The target is 2-amino-4-hydroxy-6-hydroxymethyldihydropteridine pyrophosphokinase from Treponema sp.

Target sequence: MQEEKTRRRSQSVVLGLGSNRSFAFQGKNLGPLEILERACQALSGIFLPESFSYSSVYKTKAMYYENQADFYNMVVIGDYAGDPQSLLKKTQEIERLFGRDRTREIPKGPRSLDIDIVLFYDEIVQSPLLEIPHPRIKERAFVLLPLLELLPESADPISGQLFKESLDLLAQEDIEIHKINII

Starting minibinder sequence: MPEFESLIERFKKLSEEDQREVMRLFPDFFEDDYKYYKAMGFSDKEIKELMFHHFKSLLYLFEDR

Predicted starting complex, target first:
């Protein structure tokens, strides 16, 4: 008989969500915040129910980017029963529902929805389709801020460095914080 | 089972197109999860409740609010 234990590790599957373009979904034009809210709701269903948490949405200005749209980012965490490849399949299907077509994308162009696997517990995955930890996590305040909102003592499984230390090394950005609610 | 009956009614209110998407996505998302939950030691009753949770989350994705 296995003993049931509460562990920090079970809450360390981390997804990063981003949006900087509206999308017509079921005849309704959804803005980025609404897209993230819906994606967050769908993702809550793929994690064990009592393990799921989600961050605030962090809005950053895109003043020097091609489309001039602001970026909206958040993080969700939870305990996931499958492996990283099965999770990637599910996140890609949710992206597709909001118009993501990876076969026709413009690199670094606007996206209605991006979902990245940022961390998968303490695992390190290096494949053509999937890199975990996400290779640019430590360079991105819009990932680190929502991550640290949920997991303030989280660390890079490769280096052992606390992500809070990584955030301290970044230049400050103009970031607005928006709350969302899911059901 | 009022919760189950409520979910069926919500599903039936979706368009035929959205109903087809839910029925395509639900097996693709969660069919393998049954075996993962069994390996983790969940009972059949607990797994059934987890599947309702998953189904409800897909309904929220497509429901008009």
């Amino acid at each position: 008989m296995q003993e049931e234990k509460t562990r920090r590790r079970s809450q360390s599957v981390v997804l990063g969500l981003g949006s900087n373009r509206s999308f017509a979904f079921q005849g309704k034009n959804l803005g980025p915040l609404e897209i993230l809210e819906r994606a967050c709701q769908a993702l809550s269903g793929i994690f064990l129910p009592e393990s799921f948490s989600y961050s605030s949405v962090y809005k950053t200005k895109a003043m020097y980017y091609e489309n001039q749209a602001d970026f909206y980012n958040m993080v969700v965490i939870g305990d996931y029963a499958g492996d990283p490849q099965s999770l990637l399949k599910k996140t890609q299907e949710i992206e597709r529902l909001f118009g993501r077509d990876r076969t026709r994308e413009i690199p670094k162009g606007p996206r209605s929805l991006d979902i990245d696997i940022v961390l998968f517990y303490d695992e390190i995955v290096q494949s053509p389709l999937l890199e975990i930890p996400h290779p640019r996590i430590k360079e991105r305040a819009f990932v680190l801020l929502p991550l640290l909102e949920l997991l303030p003592e989280s660390a890079d499984p490769i280096s052992g460095q606390l992500f809070k230390e990584s955030l301290d090394l970044l230049a400050q950005e103009d970031i607005e914080i928006h709350k969302i609610n899911i059901i | 089972m009022p919760e189950f009956e409520s979910l069926i009614e919500r599903f039936k209110k979706l368009s035929e197109e959205d109903q087809r998407e839910v029925m395509r996505l639900f097996p693709d998302f969660f069919e393998d999860d049954y075996k993962y939950y069994k390996a983790m030691g969940f009972s059949d009753k607990e797994i059934k409740e987890l599947m309702f949770h998953h189904f409800k989350s897909l309904l929220y994705l497509f429901e008009d609010r």

All structures and binding effects here are computed, not measured.

If the binder edit Y60→M were adopted, would it be worth keeping? Not especially; predicted binding barely changes. On the binder's third helix, methionine rests against target Q41 and I183 just as tyrosine does, so the ring seems dispensable. The starting sequence remains the working design.

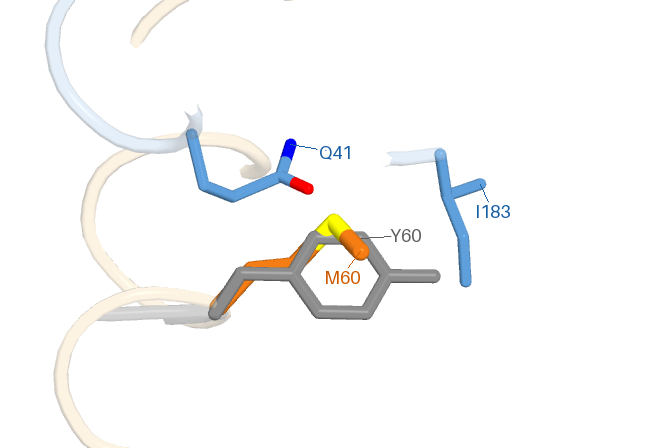
Y60→M beside target Q41 and I183, with the old side chain gray, the new one orange and target residues blue. The close-ups each come from a single predicted structure, whose polar contacts are dashed; the discussion ignores those that don't recur across predictions.

How is the predicted favourability of binding affected by F30→L? It is essentially unaffected. Neither side chain at this second-helix position holds a lasting contact with the target, although binder F29 slips off target E93. The edit is left out.

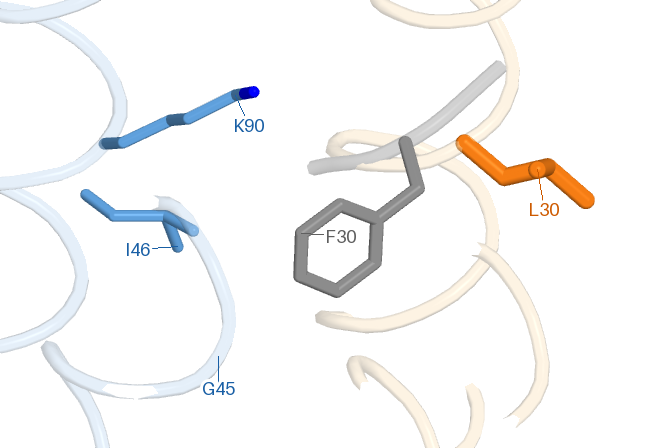
F30→L with target G45, I46 and K90.

Is E21→P + L25→A + F42→E + L61→E a favourable change? No, it is predicted to be strongly unfavourable and is dropped. The variant cannot be placed reliably on the target. Proline may disrupt the second helix, alanine shortens a side chain that lay against target E93, and E61 brings charge where leucine met target A42 and F98. No single edit can be blamed.

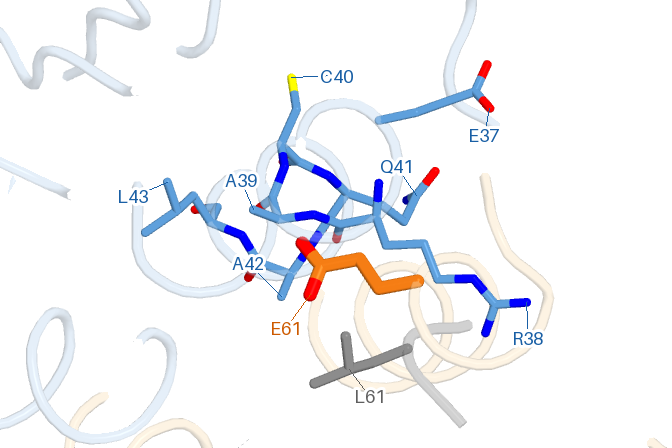
L61→E among target R38, Q41 and A42, with the variant laid onto the earlier design's pose.

Would L61→V be worth keeping? Yes, predicted binding improves, and this becomes the working design. Valine retains the backbone hydrogen bond to target R38 and the contact with A42, while trading side-chain packing against R38 and F98 for Q41. Binder S57 also gains a hydrogen bond to target S44. A compact nonpolar side chain may let the third helix seat better.

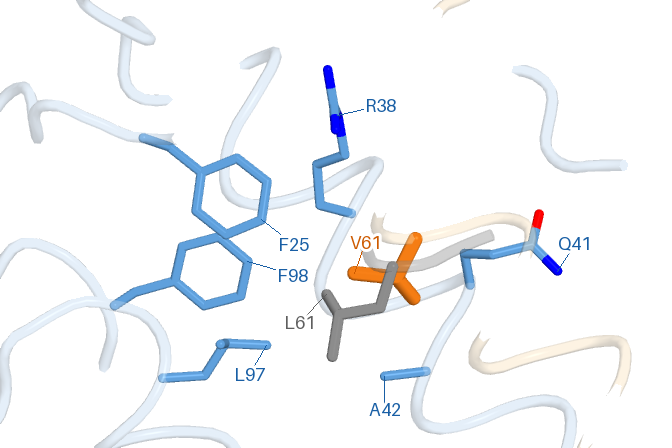
L61→V with target R38, Q41, A42 and F98.

What does E21→V + H54→W do to the computed favourability of binding? It stays about level, so neither edit is kept. Tryptophan covers the same target G45 and I46 as histidine, while V21 only grazes target L97, which glutamate lay against. Binder Y36 gains a hydrogen bond to target D83, but binder D18 loses its packing against target Q26.

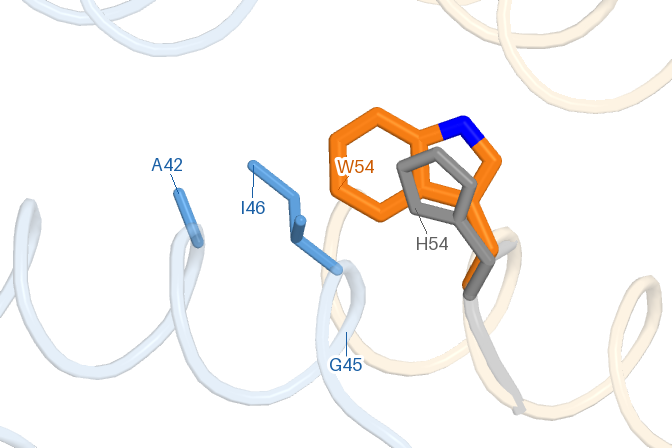
H54→W with target A42, G45 and I46.

Does D18→A + R24→Y + D28→F + F42→Y favour binding? Yes, the prediction is favourable, and all four enter the working design. Binder R24 paired with target E93 but sat near the like-charged R96; tyrosine hydrogen-bonds to E93 and leans on it without that repulsion. F28 lies across target K89, K90 and E93, where aspartate made no lasting contact, plausibly covering their nonpolar stems. A18 holds target Q26 through its backbone, and Y42 in the loop has little contact. Binder E21 also gains a salt bridge to target R96. Credit belongs to the set.

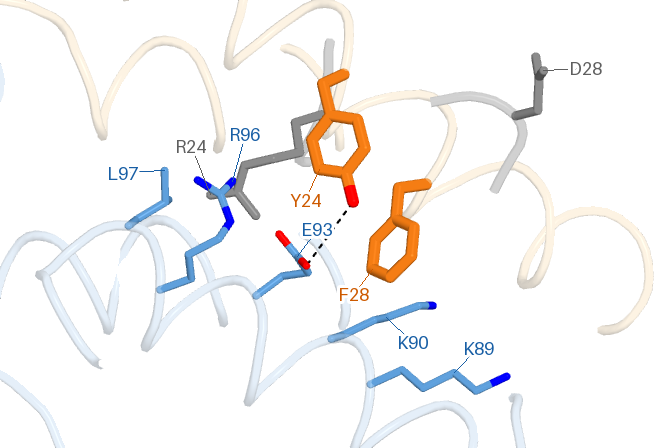
R24→Y and D28→F with target K89, K90, E93 and R96.

If A18→T + V61→M were adopted, would they be worth keeping? No, predicted binding declines sharply. T18 still hydrogen-bonds to target Q26. Methionine reaches target L97 but gives up Q41, and binder Y24 loses its hold on target E93. The longer side chain may shift the binder, though threonine could also contribute.

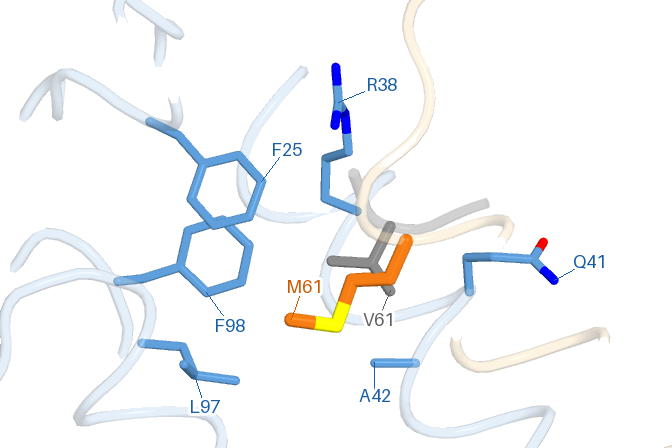
V61→M with target R38, Q41, A42 and L97.

How does the predicted favourability of binding respond to V22→A? It goes down, so valine stays. Neither residue engages the target, yet binder Y24 and H53 lose their hydrogen bonds to target E93 and S44, and binder F28 leaves target K90. V22 may support the binder's own fold, an effect that target contacts cannot confirm.

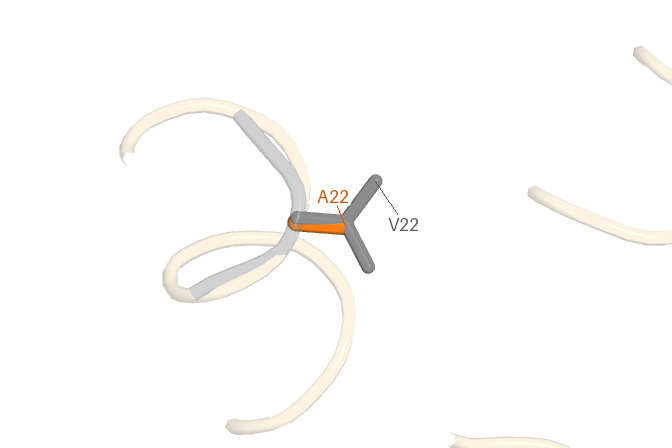
V22→A, with no target residue close enough to be drawn.

Is D33→N + M40→Q favourable for binding? Yes, it is predicted to be, and both join the working design. On the second helix, N33 exchanges a salt bridge with target K90 for a hydrogen bond to the backbone of target I46. Q40 gives up methionine's contact with target A81. Binder D32 now meets A81 and hydrogen-bonds to target Y80, and it pairs with K90 in this variant. The gain may come from this rearrangement, but neither edit is tested alone.

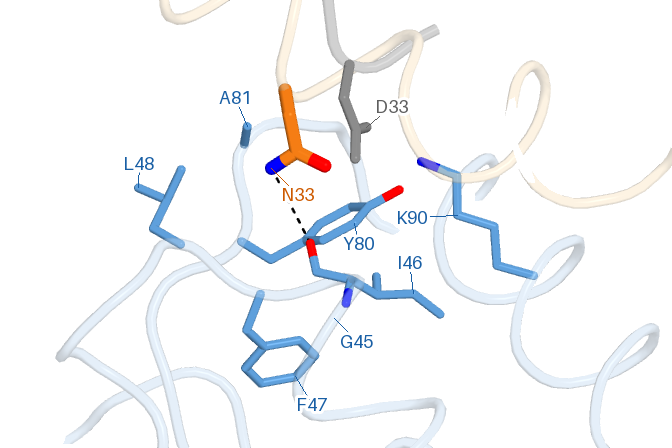
D33→N with target I46, Y80, A81 and K90.

Would Y24→D + L25→E + D32→Y + Y60→N be worth adopting? No, modelled binding falls steeply. D24 loses target E93, and E25 places negative charge beside it, despite pairing with target R96. Y32 hydrogen-bonds to target D83 but forfeits aspartate's bonds to Y80, S86 and K90. N60 no longer reaches target I183. Any of these could contribute.

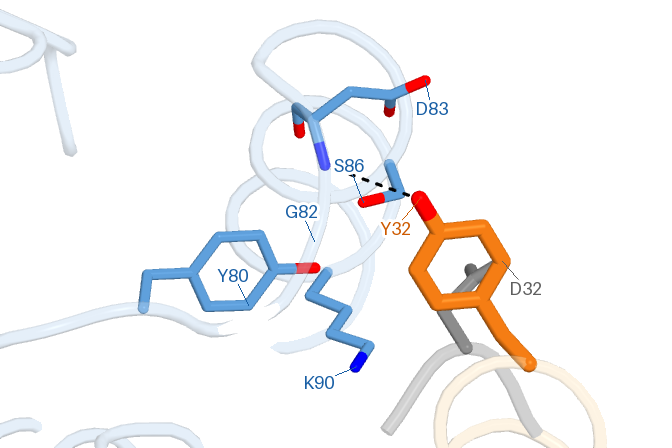
D32→Y with target Y80, D83, S86 and K90, the old binder laid onto the new pose.

How is the computed favourability of binding affected by V61→Q? It goes down, and valine is retained. Glutamine adds hydrogen bonds to target R38 and Q41 but loses valine's snug contact with Q41 and A42. Polar groups must shed water to bind, so the new bonds may not repay the lost packing.

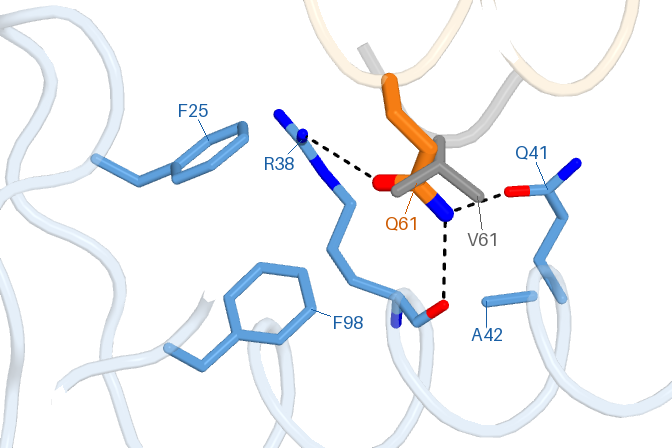
V61→Q with target R38, Q41 and A42.

Is F28→W + Y37→W + V61→F + F62→D a favourable change? No, the prediction is strongly unfavourable, and the set is discarded. No dependable bound arrangement emerges, so explanations are tentative. Three side chains grow, including the compact one beside target A42, while aspartate replaces a ring that nestled against target F25, Q26 and L97. Crowding and a charge on a nonpolar patch are both plausible causes.

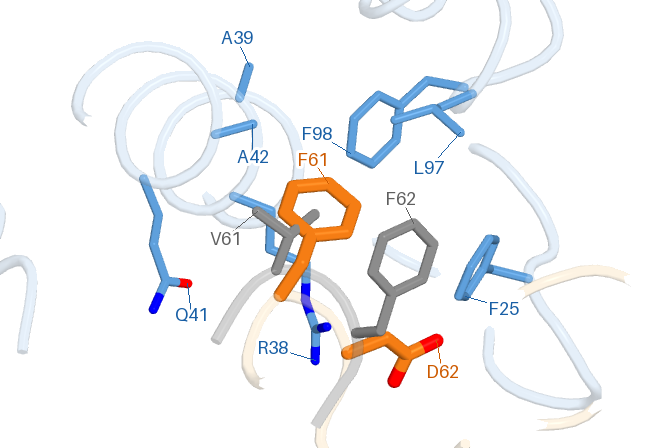
V61→F and F62→D with target F25, R38, A42 and L97.

If S15→T + F29→M + L50→E + F62→M were adopted, would they be worth keeping? No, predicted binding declines. T15, in a binder loop, loses serine's hydrogen bond to target Q26. M29 retains target I46, K90 and I94 but not E93, and M62 retains target F25 and L97 but not Q26. Position 50 stays marginal. The flat rings may cover these patches better, though their role is not isolated.

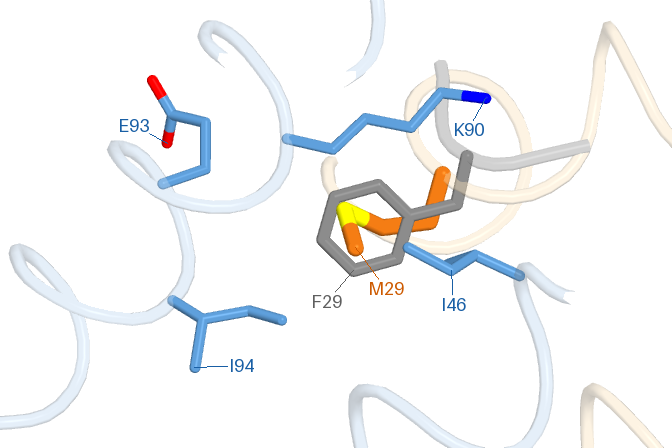
F29→M with target I46, K90, E93 and I94.

What happens to the predicted favourability of binding with F28→I + N33→F + Y36→D + Y60→S? It drops, and the working design stands. Each edited position loses contact: I28 with target K90, F33 with the backbone of target I46, D36 with target L48, and S60 with target I183 and most of Q41. Phenylalanine has no side-chain group to replace asparagine's hydrogen bond, but the cost may be shared.

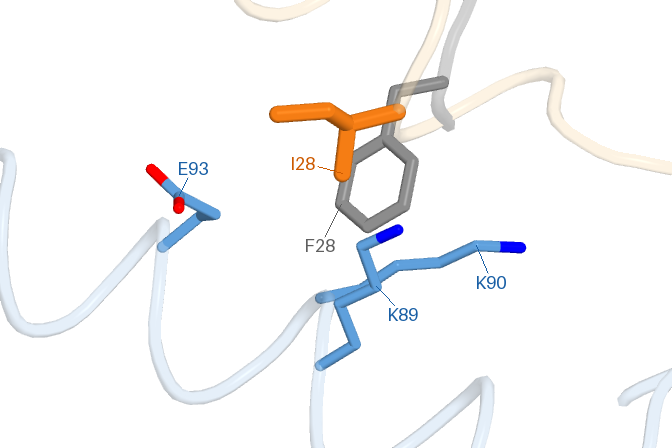
F28→I with target K89, K90 and E93.

Does L25→N + E63→D favour binding? No, it is predicted to be unfavourable and is not kept. N25 gains a hydrogen bond to target E93 but loses leucine's nonpolar contact with target L97, while binder Y24 lets go of E93. D63 preserves the backbone bond to target R38. That points toward position 25 without proving it responsible.

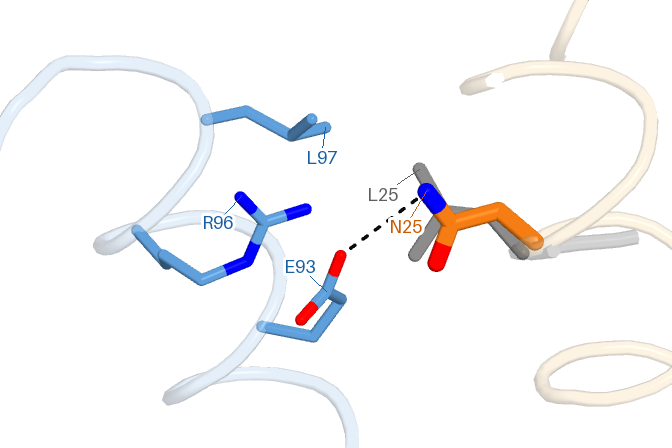
L25→N with target E93, R96 and L97.

The best design carries D18→A + R24→Y + D28→F + D33→N + M40→Q + F42→Y + L61→V. It is predicted to bind far better than the start, with a confidently modelled interface.

Final sequence: MPEFESLIERFKKLSEEAQREVMYLFPFFFEDNYKYYKAQGYSDKEIKELMFHHFKSLLYVFEDR

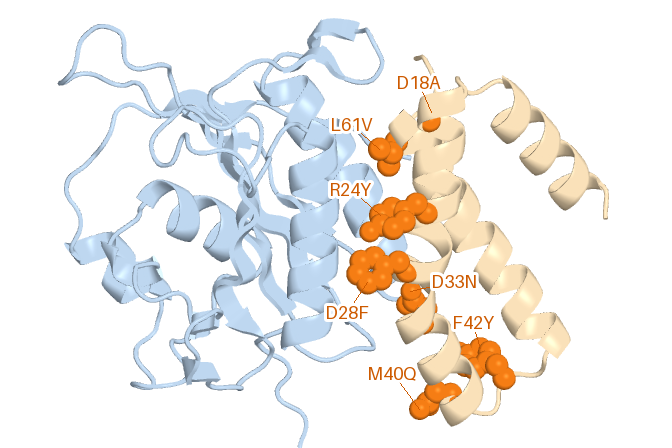
The final complex, with the target pale blue, the binder pale orange and side chains that differ from the start as orange spheres.

The predictions favour a binder whose second helix covers the target's K89–L97 stretch with aromatic and nonpolar side chains: Y24, L25, F28 and F29. Around them, binder E21 pairs with target R96, D32 bonds to target Y80, S86 and K90, and N33 reaches the backbone of target I46. On the third helix, they favour compact, nonpolar V61 against target Q41 and A42, with F62 against target F25 and L97. Binder position 60 accepts tyrosine or methionine, both long enough to reach target I183.

They disfavour glutamine at binder position 61 and alanine at 22, even though the latter makes no target contact. On the weaker evidence of combined edits, they also argue against bulk at 61, acidic residues at 24, 25 or 62, and replacing the rings at 28 and 29.